Side-chain chemistry at a nanobody interface with PH0883

A protein surface that mixes exposed hydrophobic groups with charges of both signs poses a difficult problem, because a binder must cover the nonpolar parts without stripping water from a charge that it cannot pair. The site considered here, on the iron-sulfur cluster assembly SufBD family protein PH0883 of Pyrococcus horikoshii, was a largely helical surface of this kind.

The target had the sequence: MLLNGEDGSMTIKINHVKEYEALVEIYKKEGLDTSLFGNRIAAIIISGDKIIGLNSVPGVKIRGEEVENGVKADIEIADNVKLPFPIHLCTGYLRSEGYQKVIFNIKIGKNSIVKFTSHCIFPYAKDFSHEALTSIKVGENSWVSYEDEHIHGEGVRMISKTEIELNKNARYTGKFSLTKHRAKELKLEMIANLGERSVLELESKVKAVKDDSVEVREVAYLKGAYSRANLKSTVIAFDEARANVVNEAYGFGDYAKGHVECHEIVKGNADVQTVPLLRVKNDKAELTHEASIGRINEAQLMQLMAKGLTDEEATELIIRGLLGEY

The starting binder was a nanobody (VHH) of 118 residues: EVQLVESGGGLVQPGGSLTLSCAASGFTFSSYALAWYRQAPGKKRELVAGITSGGSTVYMDSVKGRFTISRDNAKNSVYLQMNSLRAEDTAVYYCAAILWYSGTYRYWGQGTLVTVSS

Backbone model:
Amino acid sequence: MLLNGEDGSMTIKINHVKEYEALVEIYKKEGLDTSLFGNRIAAIIISGDKIIGLNSVPGVKIRGEEVENGVKADIEIADNVKLPFPIHLCTGYLRSEGYQKVIFNIKIGKNSIVKFTSHCIFPYAKDFSHEALTSIKVGENSWVSYEDEHIHGEGVRMISKTEIELNKNARYTGKFSLTKHRAKELKLEMIANLGERSVLELESKVKAVKDDSVEVREVAYLKGAYSRANLKSTVIAFDEARANVVNEAYGFGDYAKGHVECHEIVKGNADVQTVPLLRVKNDKAELTHEASIGRINEAQLMQLMAKGLTDEEATELIIRGLLGEY
Amino acid sequence: EVQLVESGGGLVQPGGSLTLSCAASGFTFSSYALAWYRQAPGKKRELVAGITSGGSTVYMDSVKGRFTISRDNAKNSVYLQMNSLRAEDTAVYYCAAILWYSGTYRYWGQGTLVTVSS
Repeated sequence: MLLNGEDGSMTIKINHVKEYEALVEIYKKEGLDTSLFGNRIAAIIISGDKIIGLNSVPGVKIRGEEVENGVKADIEIADNVKLPFPIHLCTGYLRSEGYQKVIFNIKIGKNSIVKFTSHCIFPYAKDFSHEALTSIKVGENSWVSYEDEHIHGEGVRMISKTEIELNKNARYTGKFSLTKHRAKELKLEMIANLGERSVLELESKVKAVKDDSVEVREVAYLKGAYSRANLKSTVIAFDEARANVVNEAYGFGDYAKGHVECHEIVKGNADVQTVPLLRVKNDKAELTHEASIGRINEAQLMQLMAKGLTDEEATELIIRGLLGEY
Repeated sequence: EVQLVESGGGLVQPGGSLTLSCAASGFTFSSYALAWYRQAPGKKRELVAGITSGGSTVYMDSVKGRFTISRDNAKNSVYLQMNSLRAEDTAVYYCAAILWYSGTYRYWGQGTLVTVSS
């Protein structure tokens, strides 16, 4: 059953109201922005394989199709659209076990400024596999930001693949965060192709604990002249967790500039591997990288605890210091 | 089962000395950090001195230079030498074993009373 959002109003299927309300309550409990469920917000709200909310606004068309085990959505932003509010992408799964596949095809026209706020909401998952395929094409002179914060239960296996195409003078800023909830099994891949004078900024932050397994791959192809990319990955790994992070930049365009930045914070017996791959294919291209590895030290923890901090407070203060955050 | 048993508390005059001992069992002693905490009546329990699994020591400011923590991994024991005792050192002293894994785990002893009074 397809929901019609063409008239710019939020449409909720009657037999899914309780599931919609459950998602809103989870946002409240987790401190996420509930104004994203407002009637002026272009949105698609997914639970399982059902579209439970769909709204378009002037300049934004969202079409969704319920498919086996998931949802496929096309999101089109017209030329010359400057939105005052984010576009909301909510992907929920409220059962403890199963599989979900979501496909987003996003096309932004020319001269547009838009922000996406994306949340995956799997709070009760104990044995759940999630697959996300996202294609984002950004028209000339457009500026897109995409923020993605997740709520996971203890047993999520997630594979997320995102392809980004930046046309001339396009800008894209992407942020992914999974630090407050269990990663368990996480595979992220983001591949971007940069046109002339385009700008890419990607930031990912992942915390791995217990026996978590994390793989992150971020790739920038700087094809256009004067294209610029900054890829930043932060991994916090405790216990017996394993993480593998590969940040790649390929400099093809004249005066292309790329920077890759990897930060690791390790506690316990975690095994973290970060690999920058920089390939300069043009004499006028410039690619650089920076990496840091910090280990949380028992003596530092005890010194802070002897000054009156709890062990949780001391751990957080050390992490913030290692990341340069105050 | 983890056990931490403190001993060596008692009544001592200001300026006096006392040695606290803690015998541990039920875990791999050398893998844990050890600490002495104290709690005076009506006060929060506070970390007095700690020694890491690798032997590095830390102290709260008010006891630096007066107290010394040490460990003996062969005897599964941790000690607190307390010198130049003052009335404000009066408290129940607790031995703790600390492991920083996915969370911080502390195992506590029953405590031993130290009274510094003339």

All structures and binding outcomes were predicted by computer, and none was measured. Residues were numbered sequentially along each chain, without an antibody numbering scheme. Each candidate was made from the best design so far, termed the parent, and compared with it.

The first candidate, A35G/G103K/T104S/Y105W, altered CDR1 and CDR3 of the starting design, which could not be placed reliably on the target and so had no assignable contacts. In the prediction, these mutations seemed to hurt binding. The candidate's placement was also uncertain, leaving no structural explanation.

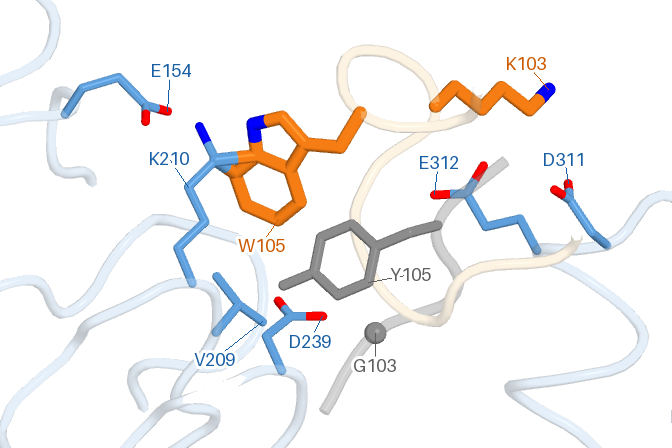
Binder mutations Y105W and G103K, with the old binder overlaid on the new pose, old side chains in gray, new ones in orange, and target residues including K210, D239 and D311 in blue. Throughout, dashed lines are the polar contacts of just the one model drawn; the text counts only contacts that most of the models share.

A33T/S53R enlarged two small residues, in CDR1 and CDR2, whose partners were likewise unknown. This variant gave a predicted loss of affinity. No dependable binding mode emerged, and the starting design was kept.

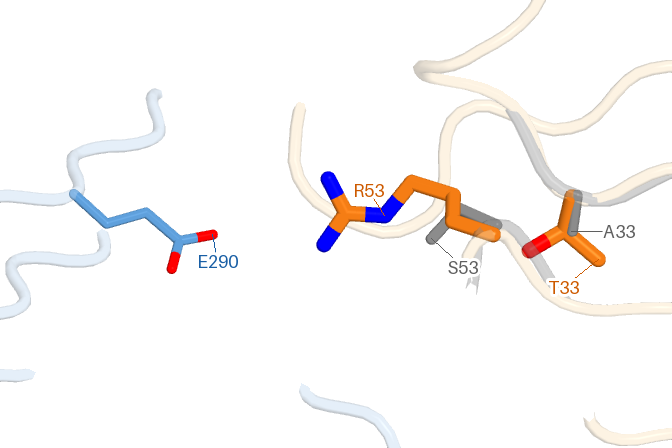
S53R and A33T with target E290, the old binder overlaid on the new pose.

S102R/T104G replaced two hydroxyl-bearing CDR3 residues, again without defined contacts. Against the parent, it was predicted to be a poorer binder. Its orientation remained unresolved, so neither the added charge nor the added flexibility could be blamed.

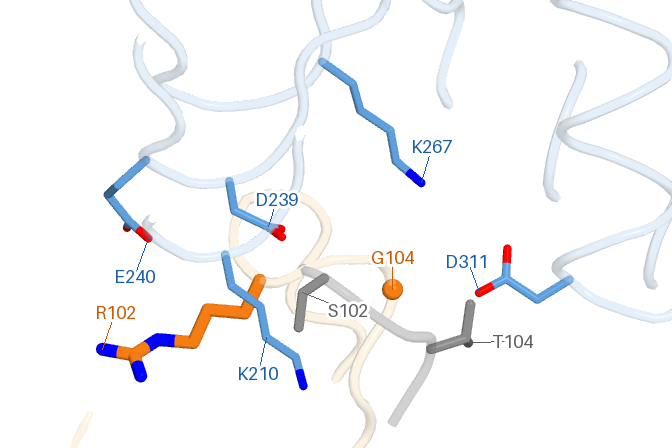
S102R and T104G with target K210, D239, E240, K267 and D311.

A33S/S102R combined the same arginine with a serine in CDR1 of the still unplaced parent. As for this pair, the modelled nanobody probably ended up binding worse. It too lacked a trustworthy pose and was set aside.

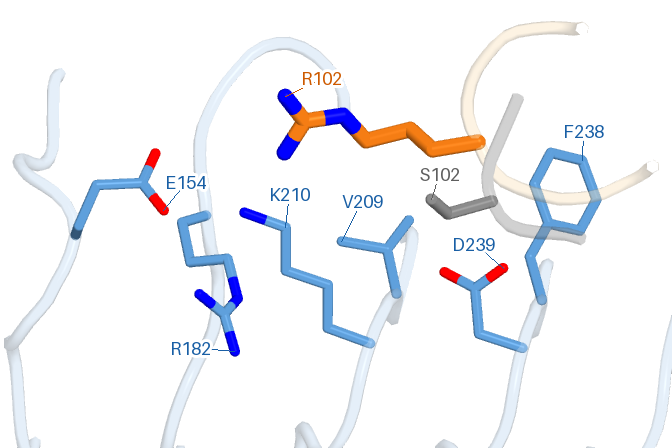
S102R with target residues including E154, K210, F238 and D239.

I98K/G103P/T104G/Y105W/R106D rewrote much of CDR3, at positions with no established partners. Predicted binding improved, and the candidate became the parent. An interface could now be described, in which binder K98 formed a salt bridge with target D311 and binder W105 lay against target M305. In the same loop, P103 and G104 grazed target D311, while D106 found no lasting partner. An ion pair beside an indole–methionine contact plausibly suited the mixed surface, and proline may have restrained the loop, but no single mutation could be credited. Indeed, Y105W and T104G had each appeared in an unsuccessful candidate.

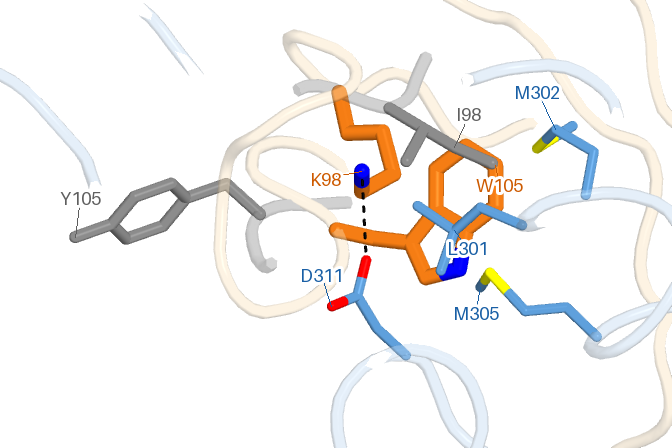
I98K and Y105W with target L301, M302, M305 and D311.

A35G/S56T/S102R changed two residues without persistent target contacts, A35 and S56, together with S102, which brushed target K267 and D311. The combination seemed to help computed binding and was carried forward. Binder T56 rested on target A299, R102 only skimmed target D311, and G35 remained out of contact. The backbone of binder G104 also gained a hydrogen bond to D311. Threonine's extra methyl group may have supplied useful packing, whereas the contribution of R102, previously seen in rejected candidates, was unclear.

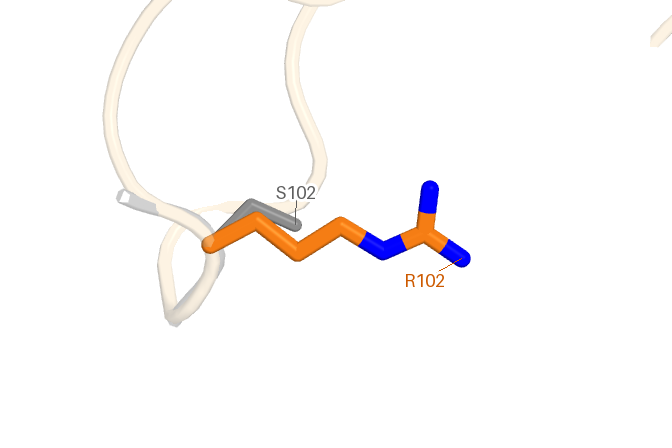
S102R, with no target residue near enough to be drawn.

S31K/S53R/K64E spanned CDR1, CDR2 and the framework. In the parent, S31 had no regular partner, S53 made backbone and side-chain hydrogen bonds to target E298, and K64 lay near the like charge of target K307. The variant gave a slight predicted gain in affinity and became the parent. R53 kept the backbone bond while packing against E298 and forming a salt bridge with it, but neither K31 nor E64 engaged the target consistently. Elsewhere, binder Y101 gained packing against target D239 and a backbone hydrogen bond to target K267. Better charge matching was a likely explanation, through the new ion pair, relief of repulsion near K307, or both.

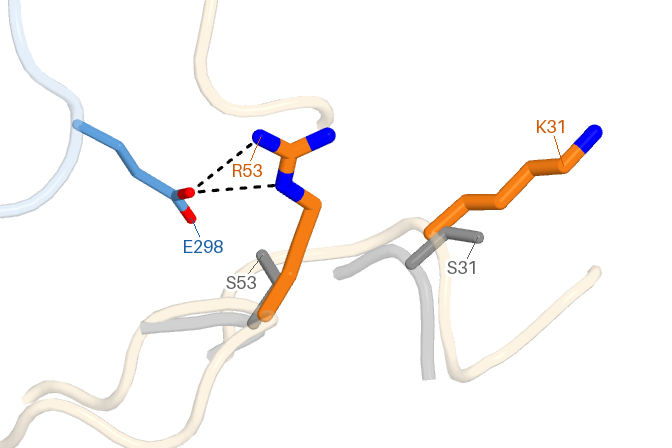
S53R and S31K with target E298.

R53Q/Y101K exchanged the arginine paired with target E298 and the CDR3 tyrosine that lay across target D239, K267 and G268. Relative to the parent, it was predicted to be a far poorer binder. Q53 retained only the backbone bond to E298. K101 touched target G268 and N269, hydrogen bonding to the latter, but lost the contacts with D239 and K267. A new backbone hydrogen bond from binder Y59 to target Q303 evidently did not compensate. Loss of the salt bridge and of the aromatic surface could both have mattered, although their shares could not be separated.

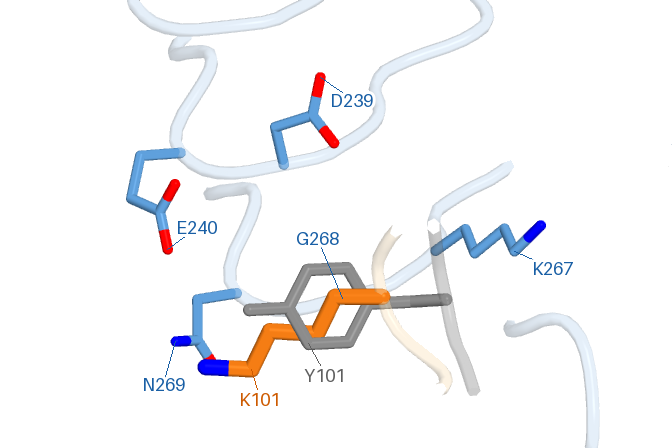
Y101K with target D239, E240, K267, G268 and N269.

T56Y placed a large ring in CDR2 where threonine had rested on target A299. With this mutation, the modelled nanobody ended up binding about as well as before, and T56 was retained. The tyrosine still met A299 and also packed against and hydrogen bonded to target Q303, but binder T52 lost its contact with A299. The gain at one position may have been cancelled by the loss nearby.

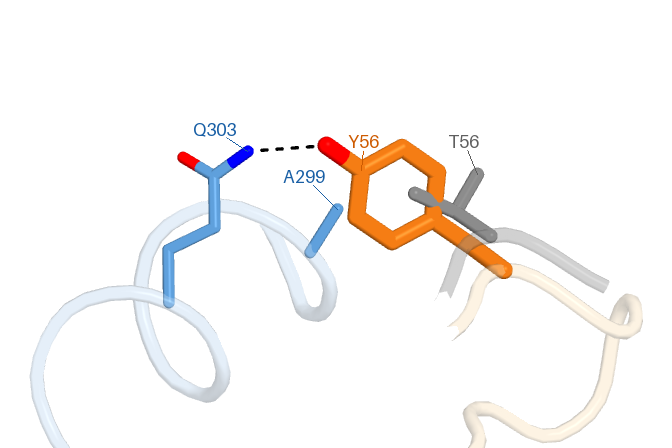
T56Y with target A299 and Q303.

L99V/G104N altered CDR3, where L99 had no sustained target contact and G104 made a backbone hydrogen bond to target D311. Computed binding improved, and both mutations entered the parent. Neither V99 nor N104 held a steady contact, so the contacts did not explain the gain. An effect on loop conformation was possible, since β-branched valine restricts the backbone more than leucine, and asparagine is less flexible than glycine.

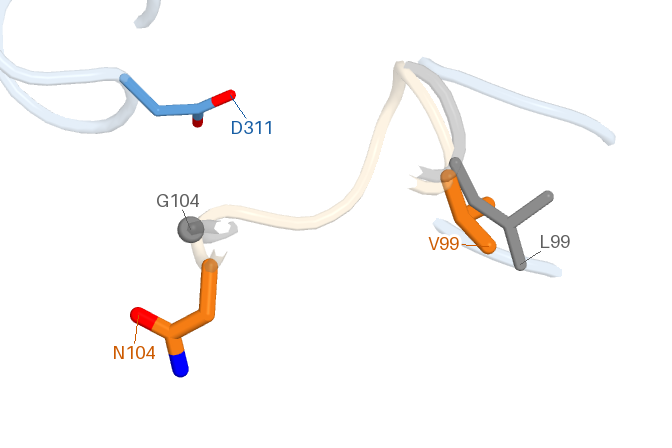
G104N and L99V with target D311.

W100N replaced a CDR3 tryptophan that nestled among target K267, G268, I296, E298 and L301. This single mutation seemed to hurt predicted binding severely. The nanobody could no longer be positioned with confidence. The indole had probably served as an anchor, spanning loop and helical residues with a broad nonpolar face that a small amide could not reproduce.

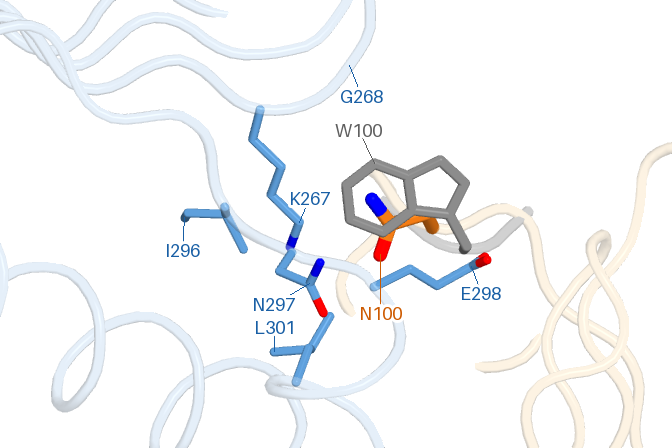
W100N with target K267, G268, I296, N297, E298 and L301.

A33S/V99L added a hydroxyl to the CDR1 alanine that lay against target M302 and restored leucine at a position without stable target contacts. The variant showed a predicted affinity loss. S33 kept the M302 contact and gained a hydrogen bond to target E298, while L99 remained unengaged. The new bond may not have repaid the cost of desolvating the hydroxyl, or leucine may have suited the loop less well.

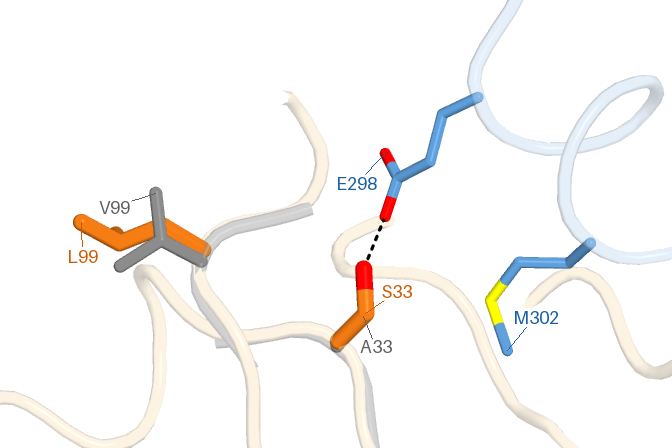
A33S and V99L with target E298 and M302.

A33T/V99I changed the same alanine beside target M302 and the same noncontacting valine. Compared with the parent, it was predicted to leave binding essentially unchanged, and it was not adopted. T33 touched M302 and hydrogen bonded to target E298, I99 had no lasting partner, and binder Y101 gained packing against target N269. As with T56Y, new contacts brought no evident benefit.

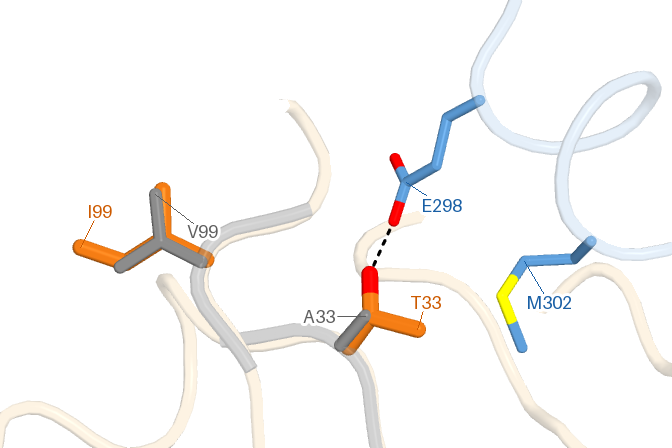
A33T and V99I with target E298 and M302.

A33T/V99I/N104G repeated those mutations and also returned N104, which made no steady target contact, to glycine. Here the modelled nanobody ended up binding slightly worse than the parent. T33 and I99 behaved as before, G104 recovered its backbone bond to target D311, and binder W100 gained contact with target N297. Since only position 104 distinguished this candidate from the preceding one, asparagine appeared mildly preferable, perhaps because glycine's flexibility cost more than its hydrogen bond returned.

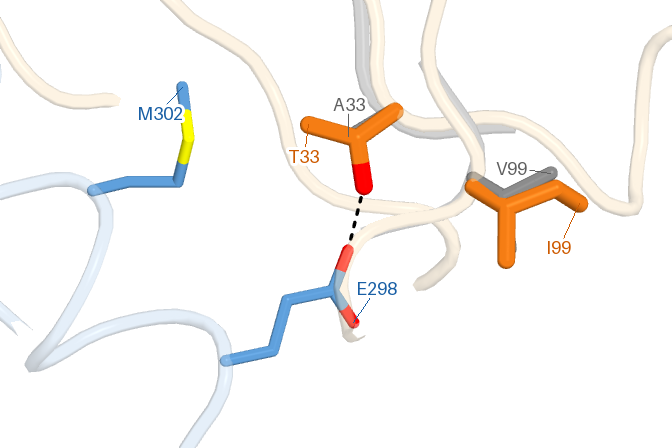
A33T and V99I in the triple mutant, with target E298 and M302.

A33T/V99L again replaced the alanine touching target M302, this time with leucine in place of the unengaged valine. Predicted binding suffered, and the parent stood. T33 made the same contacts with target E298 and M302, and L99 made none that persisted. The contrast with A33T/V99I pointed to leucine as the liability. A preference for β-branching at position 99, presumably acting through loop shape, fitted every variant examined there.

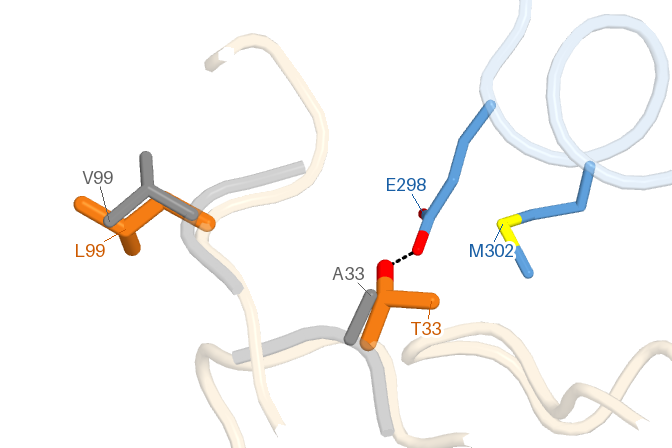
A33T and V99L with target E298 and M302.

The best design overall was therefore the parent established by L99V/G104N: EVQLVESGGGLVQPGGSLTLSCAASGFTFSKYALGWYRQAPGKKRELVAGITRGGTTVYMDSVEGRFTISRDNAKNSVYLQMNSLRAEDTAVYYCAAKVWYRPNWDYWGQGTLVTVSS

It carried S31K/A35G/S53R/S56T/K64E/I98K/L99V/S102R/G103P/T104N/Y105W/R106D and was predicted to bind far better than the starting design, although its modelled interface was only moderately confident.

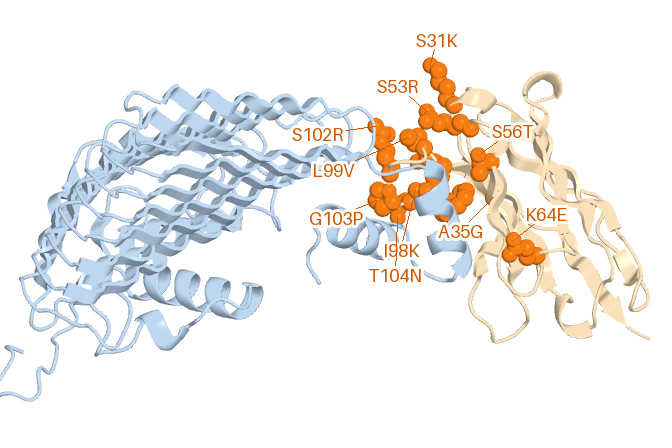
The whole final complex, with the target in pale blue, the binder in pale orange, and side chains that differ from the start as orange spheres.

Taken together, the predictions favored large aromatic side chains in CDR3. Binder W100, between the target's K267–G268 segment and L301, had the clearest support. Beside it, Y101 covered target D239, K267 and G268 and hydrogen bonded to E240, while W105 lay on target M302 and M305. Binder A33, L47, T52, T56 and V58 completed the packing along the target helix from E298 to A306, and binder P103 rested against target D311 and E312. Around this core, the favored design paired binder R53, K98, R102 and D61 with the opposite charges of target E298, D311, E240 and K307, respectively, although none of these pairs was tested alone.

Away from direct contact, the predictions favored a β-branched residue at binder position 99 and, weakly, asparagine over glycine at 104. They argued against a small polar residue at 100, leucine at 99, and giving up R53 and Y101 together. Candidates with extra hydrogen bonds from positions 33 or 56 showed no predicted advantage, so such bonds appeared less valuable than preserving the aromatic core and its surrounding charge pairs.